# Tuning a nanobody against a Marinospirillum Hpt domain

A helical surface that mixes greasy side chains with amides and charges poses a chemical problem: a binder must cover the nonpolar parts while replacing the water it strips from the polar ones. The target here was such a surface, on an Hpt domain-containing protein from Marinospirillum celere, and the binder was a 116-residue nanobody. All structures and outcomes below were computed, and nothing was measured.

Target sequence: MVLNELRELRLGFVHGLASRYQRIDRALVTKSLFDLYKEIHNLAGAAGAYQFEELGQQALQLDALLRVQLNKVDSETVDWVPITQEVQVVLTLTQQAIKGQ

Starting nanobody: EVQLVESGGGLVQAGGSLRLSCAASGSPISKYILGWYRQAPGKQRVVVASITSSSTAFYSNSVKGRFTISRDNAKNTVYLQMNSLKPEDTAVYYCWLYRSISDDYWGQGTQVTVSS

Modelled complex:
């Protein structure tokens, strides 16, 4: 009974991943730091809960990096090179999760 | 549970170097991002450097080119090599590990004092 409920929640999460993929990609292309953070933060919270461990771990690392960039106290510029690299890792894992259903 | 213990702080002349170490226990660090924050008297705790599980490093602008973060997963330890130290680097330096949403771990801090 509990396992069936988790499986149904996991399927619901996977069905939403294509939309998450598109929103993350758009936020990266438009260099919208706030939108990217919101999408990654929500993904990190959800992916670990539904046994997508690698996706969850990479999303958490990216969440931490984006949080630091959002909370800068002076006019430091965002370094998009490593952010783009980490977003591409997350997008690849998201696509793998979509295809693995 | 996860514990972080910093070492290597101290008093040093401007232009000098220090190497901070942070030994983790209670969990392997291999999957997690770690970093160093610092807090000067009367100021907010701010990021200095962070390092991903794949050893990609990120630095605040104030320390780029002078500080190097590294990790040794086999020793469960993260390091901060601090070169060309300035009086404005004087602070308590904290090791940080980010495990999950709202699940941050902090060491107790190590004092670095840079005299002019």
């Amino acid at each position: 009974m509990v396992l069936n409920e988790l499986r149904e929640l996991r399927l619901g999460f996977v069905h939403g991943l294509a939309s998450r993929y598109q929103r993350i990609d758009r936020a990266l292309v438009t260099k919208s730091l706030f939108d990217l953070y919101k999408e990654i933060h929500n993904l990190a919270g959800a992916a670990g809960a539904y046994q997508f461990e690698e996706l969850g771990q990479q999303a958490l690392q990216l969440d931490a990096l984006l949080r630091v960039q959002l909370n800068k106290v002076d006019s430091e510029t965002v370094d998009w090179v490593p952010i783009t690299q980490e977003v591409q890792v997350v997008l690849t894992l998201t696509q793998q999760a979509i295809k693995g259903q | 549970e996860v514990q972080l213990v910093e070492s290597g702080g101290g008093l040093v002349q401007a232009g000098g170097s220090l190497r901070l170490s942070c030994a983790a226990s209670g969990s392997p660090i291999s999957k997690y991002i770690l970093g160093w924050y610092r807090q000067a008297p009367g100021k907010q705790r701010v990021v200095v450097a962070s390092i991903t599980s794949s050893s990609t490093a990120f630095y605040s602008n104030s320390v780029k080119g002078r500080f190097t973060i590294s990790r040794d997963n086999a020793k469960n330890t993260v390091y901060l090599q601090m070169n060309s130290l300035k009086p404005e680097d004087t602070a308590v330096y904290y090791c940080w590990l980010y495990r999950s949403i709202s699940d941050d771990y902090w060491g107790q801090g190590t004092q670095v004092t840079v005299s002019s």

Residues are numbered sequentially along each chain, with no antibody scheme. Each step made one substitution in the running best, initially the starting nanobody, and was judged against it.

## 1. Ser100Met

Once Ser100Met was introduced in CDR3, the nanobody became a weaker predicted binder. Serine had only grazed target Leu60, and the methionine variant could not be placed confidently on the target. There may have been too little room for a longer side chain. Serine stayed.

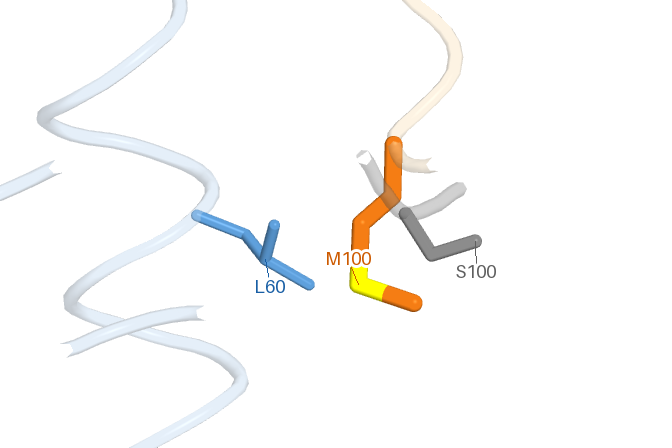
Ser100Met near target Leu60, with the old side chain gray, the new one orange and target residues blue. These views use one predicted model apiece and draw its polar contacts as dashes; only those that persist from model to model count as bonds in the text.

## 2. Ser54Arg

According to the prediction, Ser54Arg made the binder far better at holding the target. This CDR2 serine had scarcely reached target Glu86. Arginine formed a salt bridge with it and lay against target Val89, while binder Thr56 gained a hydrogen bond to Glu86. A long nonpolar stem with a positive tip plausibly suited an acid beside a greasy residue. The variant became the running best.

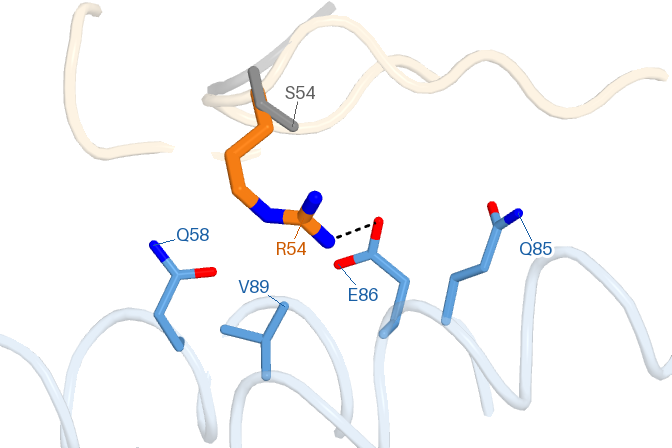
Ser54Arg with target Gln58, Gln85, Glu86 and Val89.

## 3. Ser53Leu

The Ser53Leu form was predicted to grip the target far less tightly. Ser53, in CDR2, had hydrogen-bonded to target Gln58 and Gln61, also engaging the latter through its backbone. With leucine, no reliable complex emerged. Its branched hydrocarbon offers amides no hydrogen bond and may have crowded them. Serine was retained.

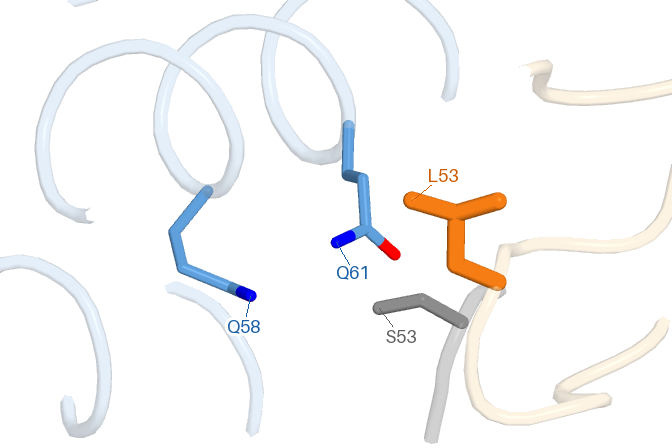
Ser53Leu with target Gln58 and Gln61.

## 4. Trp96Gln

Trp96Gln was computed to be unfavorable for binding. The CDR3 tryptophan had rested on target Ala64, whereas glutamine made no lasting contact. Binder Tyr98 switched its hydrogen bond from target Asp63 to Arg67, and binder Ile101 lost its hold on target His41 and Leu60. The large ring may therefore have supported the whole loop, and it was kept.

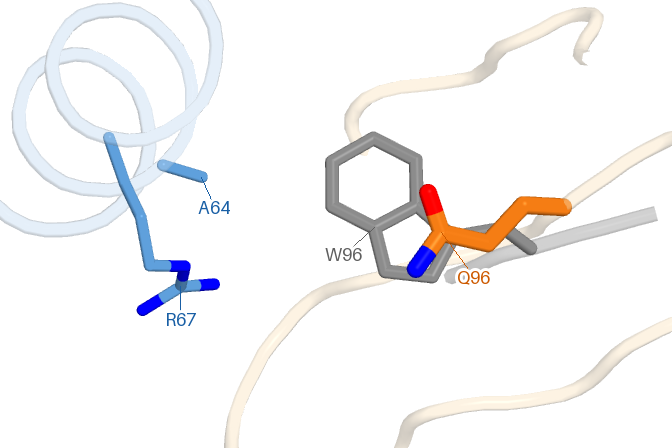
Trp96Gln with target Ala64 and Arg67.

## 5. Ile101Trp

With Ile101Trp in CDR3, the nanobody became a tighter predicted binder. Tryptophan preserved isoleucine's contacts with target His41, Ala44 and Leu60 and extended to Asp63. Binder Tyr98 lost its hydrogen bond to that aspartate, and binder Asp104 its salt bridge with target Arg67. Broader coverage apparently outweighed those losses, and this became the running best.

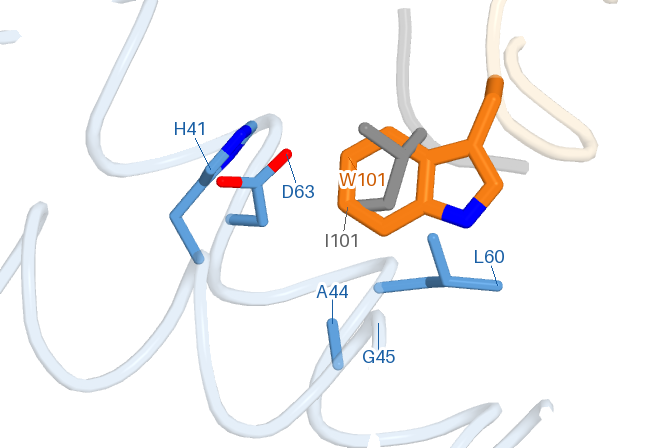
Ile101Trp with target His41, Ala44, Gly45, Leu60 and Asp63.

## 6. Thr56Ser

In the prediction, Thr56Ser left the binder worse at holding the target. Serine preserved this CDR2 residue's hydrogen bond to target Glu86 but gave up threonine's packing against Pro82 and Glu86. Binder Trp101 also slipped off target Asp63. The missing methyl group may have mattered in this particular design, so threonine stayed.

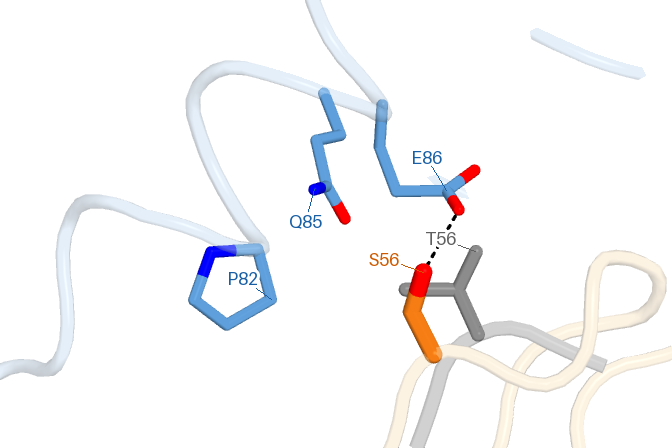
Thr56Ser with target Pro82, Gln85 and Glu86.

## 7. Trp101His

The Trp101His form was expected to grip the target less tightly. Where tryptophan had spanned target His41, Ala44, Leu60 and Asp63, histidine merely brushed His41 and Leu60. Aromatic character alone seemed insufficient, since the smaller, more polar ring covered little of the patch. Tryptophan remained.

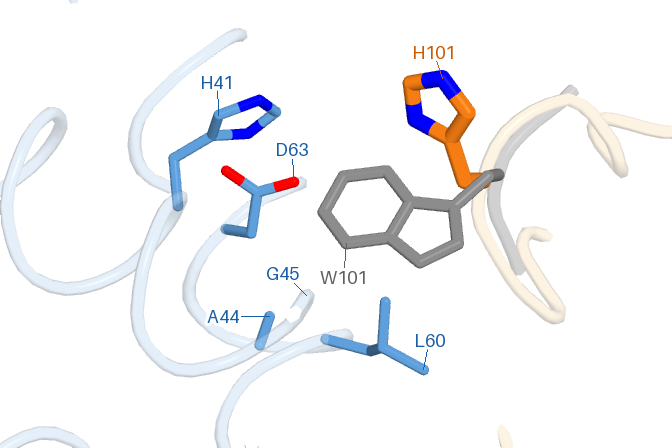
Trp101His with target His41, Ala44, Gly45, Leu60 and Asp63.

## 8. Tyr32Phe

Tyr32Phe had essentially no effect on predicted binding. Both rings at this CDR1 position only skimmed target Gln57 and Gln61, suggesting that tyrosine's hydroxyl did little there. The running best was unchanged.

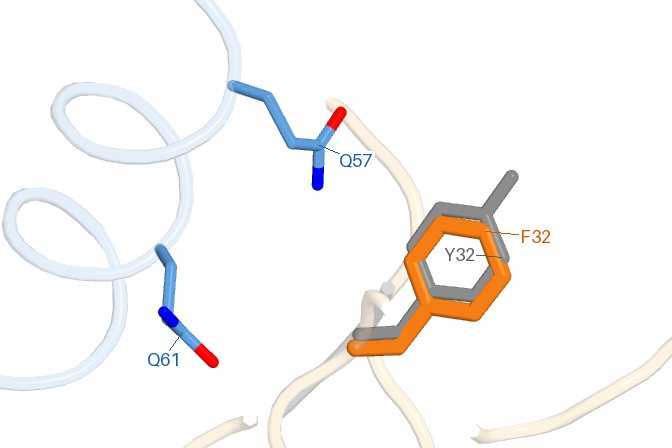
Tyr32Phe with target Gln57 and Gln61.

## 9. Arg54Lys

Once Arg54Lys was introduced, the nanobody became a much weaker predicted binder. Arginine had hydrogen-bonded to target Gln58, paired with Glu86 and leaned on Val89. Lysine made only glancing contact with Gln58 and Glu86, although binder Lys31 gained a backbone hydrogen bond to target Gln61. The charge was the same, so arginine's reach and flat, multi-donor guanidinium group probably made the difference. Arginine stayed.

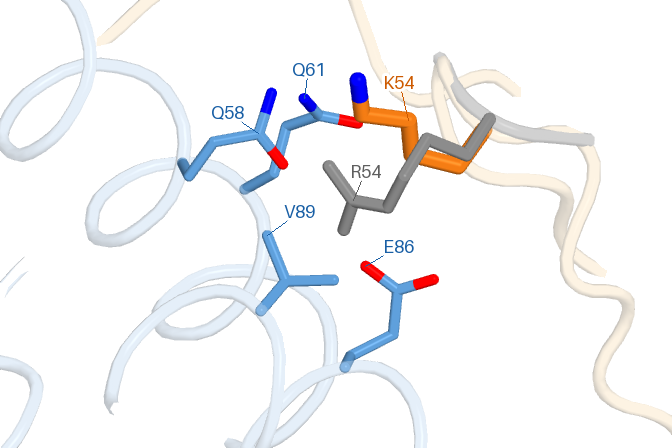
Arg54Lys with target Gln58, Gln61, Glu86 and Val89.

## 10. Ala57Ile

According to the prediction, Ala57Ile made the binder worse at holding the target. Neither side chain at this CDR2 position did more than graze target Pro82. Binder Lys31, Thr56 and Phe58 gained contacts with target Gln61, Gln85 and Val68, respectively, while binder Trp101 lost target Asp63. These shifts did not clearly explain the decline. Alanine was kept.

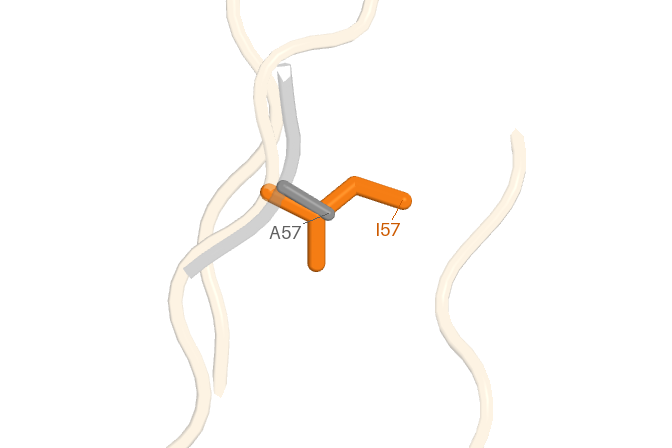
Ala57Ile, with no target residue near enough to be drawn.

## 11. Ser53Arg

The Ser53Arg form was modelled as gripping the target far less tightly. Serine had bonded to target Gln61 through both side chain and backbone, but the arginine variant found no dependable binding position. Arginine can donate hydrogen bonds, so its resemblance in outcome to leucine pointed to bulk as a shared problem. Serine again stayed.

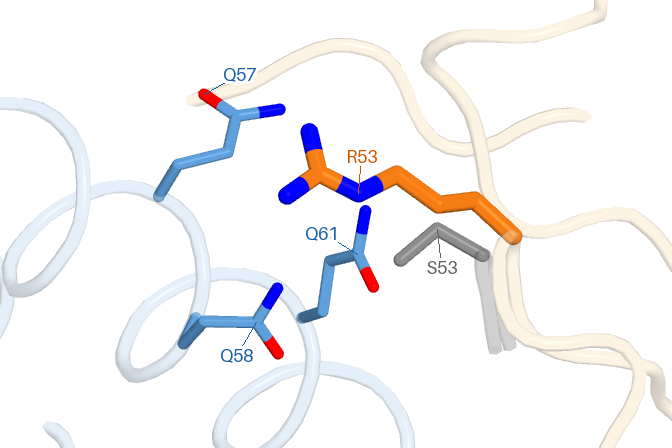
Ser53Arg with target Gln57, Gln58 and Gln61.

## 12. Ile33Thr

Ile33Thr was strongly unfavorable for predicted binding. This CDR1 isoleucine had nestled against target Gln61 and Leu65, with a backbone hydrogen bond to Gln61. With threonine, the complex could not be modelled with confidence. A shorter, more polar side chain probably covered the target's leucine poorly, and the substitution was dropped.

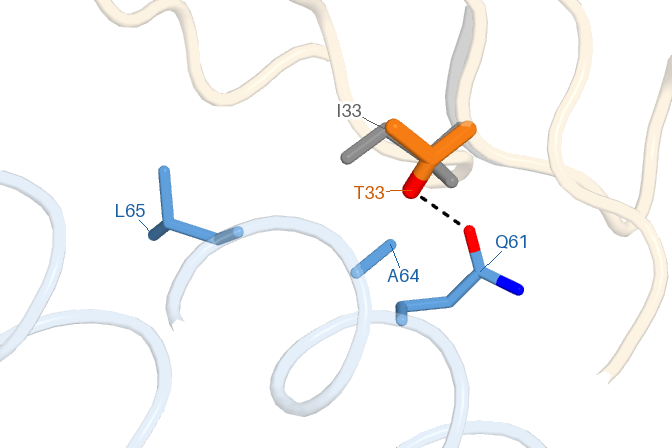
Ile33Thr with target Gln61, Ala64 and Leu65.

## 13. Ser100Gly

With Ser100Gly, the nanobody became neither a tighter nor a weaker predicted binder. Glycine, like serine, only skirted target Leu60, and binder Trp101 lost contact with target His41 and Asp63 at no evident cost. Taken with the methionine result, this suggested that smallness mattered more than the hydroxyl. The running best kept serine.

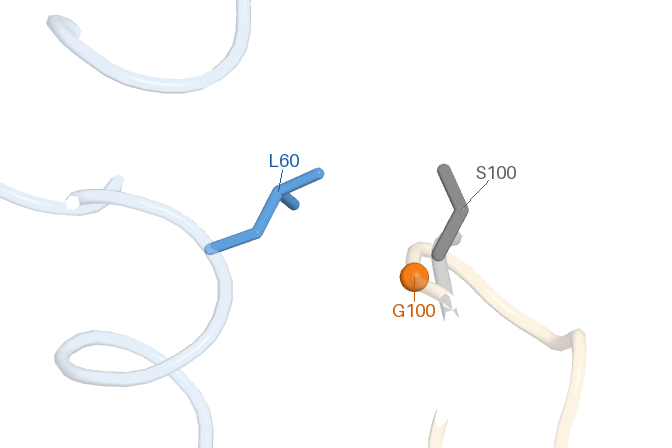
Ser100Gly near target Leu60.

## 14. Ile33Glu

The prediction found that Ile33Glu made the binder far worse at holding the target. Isoleucine's fit against target Gln61 and Leu65 gave way to an uncertain placement of the nanobody. Burying a carboxylate beside a leucine would strip away its water without supplying a countercharge, a likely reason for the decline. The variant was set aside.

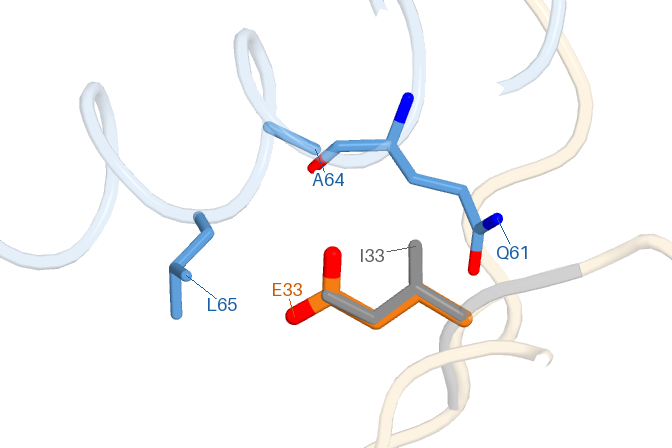
Ile33Glu, laid onto the earlier design's pose, with target Gln61, Ala64 and Leu65.

## 15. Ile33Leu

The Ile33Leu form was predicted to grip the target more tightly. Leucine still sat against target Gln61 and Leu65. Position 33 lost its backbone hydrogen bond to Gln61, but binder Lys31 gained one, and binder Trp101 went from touching target Asp63 to hydrogen-bonding with it. Moving the branch point while staying nonpolar may have let the loops settle better. This became the running best.

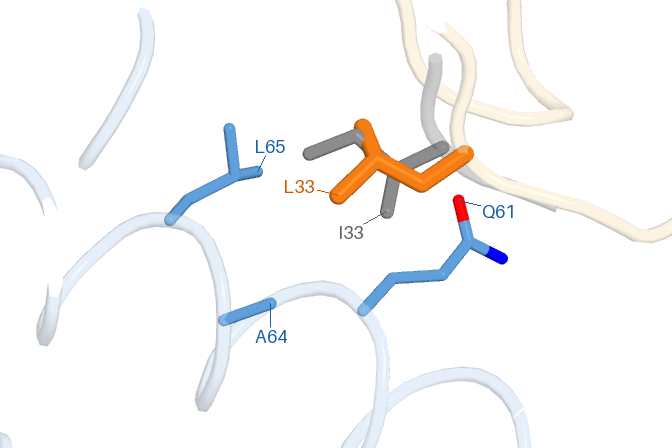
Ile33Leu with target Gln61, Ala64 and Leu65.

## 16. Tyr32His

Tyr32His had no appreciable effect on computed binding. Tyrosine by now rested against target Gln57, whereas histidine only brushed Gln61. The Gln57 contact thus seemed to be worth little. The substitution was not carried forward.

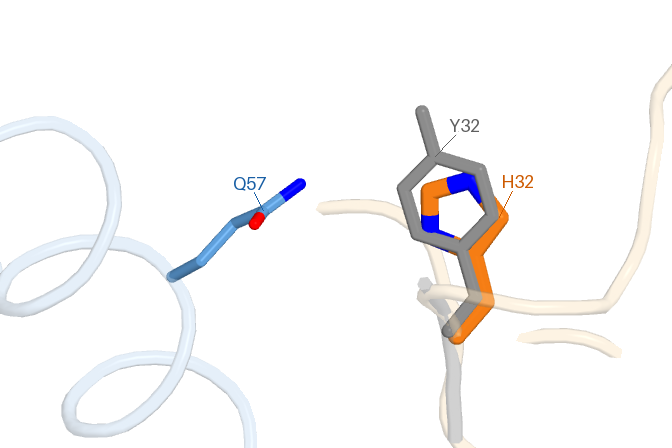
Tyr32His beside target Gln57.

## 17. Tyr32Asn

Once Tyr32Asn was introduced, predicted binding was about as tight as before. Asparagine also left target Gln57 and just grazed Gln61. Binder Leu33 and Thr52 gained packing against target Ala64 and Gln61, respectively, while the hydrogen bonds from binder Lys31 to target Gln61 and binder Trp101 to target Asp63 disappeared. Position 32 apparently needed no ring, though tyrosine stayed.

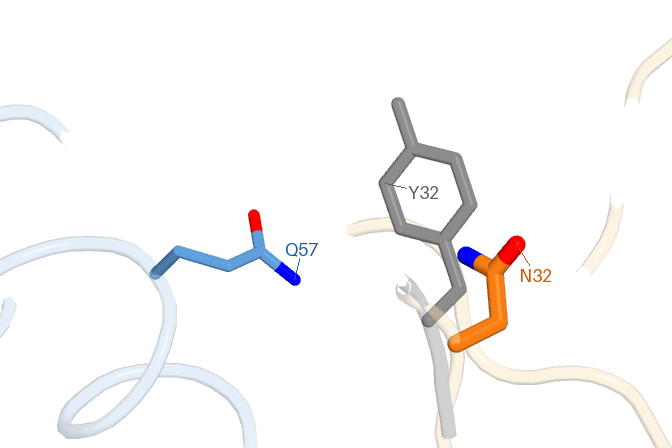
Tyr32Asn beside target Gln57.

## 18. Thr56Trp

According to the prediction, Thr56Trp made the binder no better or worse at holding the target. Tryptophan spread over target Pro82, Gln85 and Glu86 but lacked threonine's hydrogen bond to Glu86. Among other shifts, binder Arg54 and Tyr59 gained hydrogen bonds to target Gln58 and Lys72, while binder Lys64 lost a salt bridge with target Asp79. Gains and losses may have cancelled, and threonine remained.

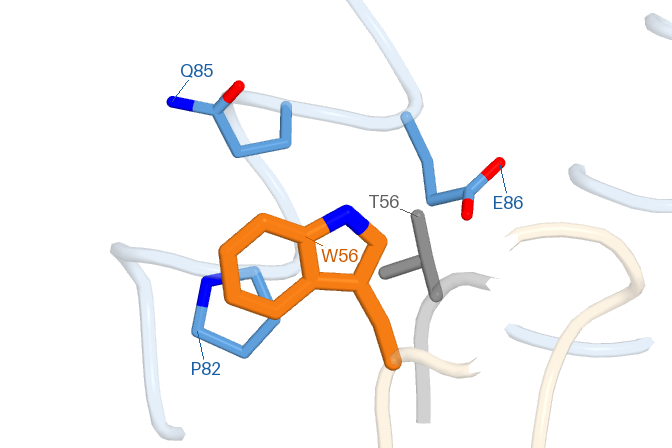
Thr56Trp with target Pro82, Gln85 and Glu86.

## 19. Thr56Ser

The Thr56Ser form, now built on the Leu33 design, was predicted to grip the target about as tightly. Serine again lost target Pro82, but this time kept both the hydrogen bond and the packing with Glu86. Binder Arg54 and Tyr59 gained the same bonds as in step 18, while binder Phe58 and Trp101 lost target Glu86 and Gly45, respectively. The contrast with step 6 suggested that the methyl group's value depended on context. Threonine was retained.

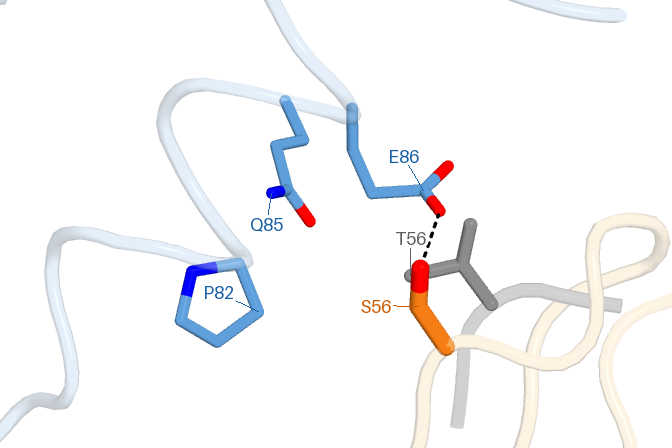
Thr56Ser with target Pro82, Gln85 and Glu86.

## The resulting design

The overall best came from step 15 and combined Ile33Leu, Ser54Arg and Ile101Trp. It was predicted to bind far better than the start, with a confidently modelled interface.

Final nanobody: EVQLVESGGGLVQAGGSLRLSCAASGSPISKYLLGWYRQAPGKQRVVVASITSRSTAFYSNSVKGRFTISRDNAKNTVYLQMNSLKPEDTAVYYCWLYRSWSDDYWGQGTQVTVSS

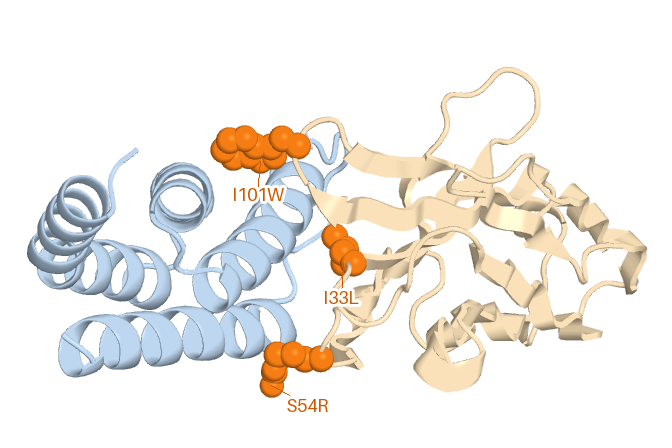
The final complex, with the target pale blue, the binder pale orange and the side chains that differ from the start as orange spheres.

## What this target wants

The predictions favored a nonpolar side chain, preferably leucine, at binder position 33 against target Gln61 and Leu65, and a small serine at 53 bonding to target Gln58 and Gln61. At 54 they favored arginine near target Glu86 and Val89, although the final model showed only the Val89 contact, leaving the salt bridge uncertain. In CDR3 they favored tryptophan at both 96 and 101, the latter covering target His41, Gly45 and Leu60 and bonding to Asp63. Binder Phe58, never varied, lay across target Leu65, Pro82, Ile83 and Glu86.

The predictions argued against threonine or glutamate at binder position 33, bulk at 53, 57 or 100, lysine at 54, and smaller polar replacements for either tryptophan. Position 32 accepted every substitution tried, and 56 was fairly tolerant, though nothing there improved on threonine.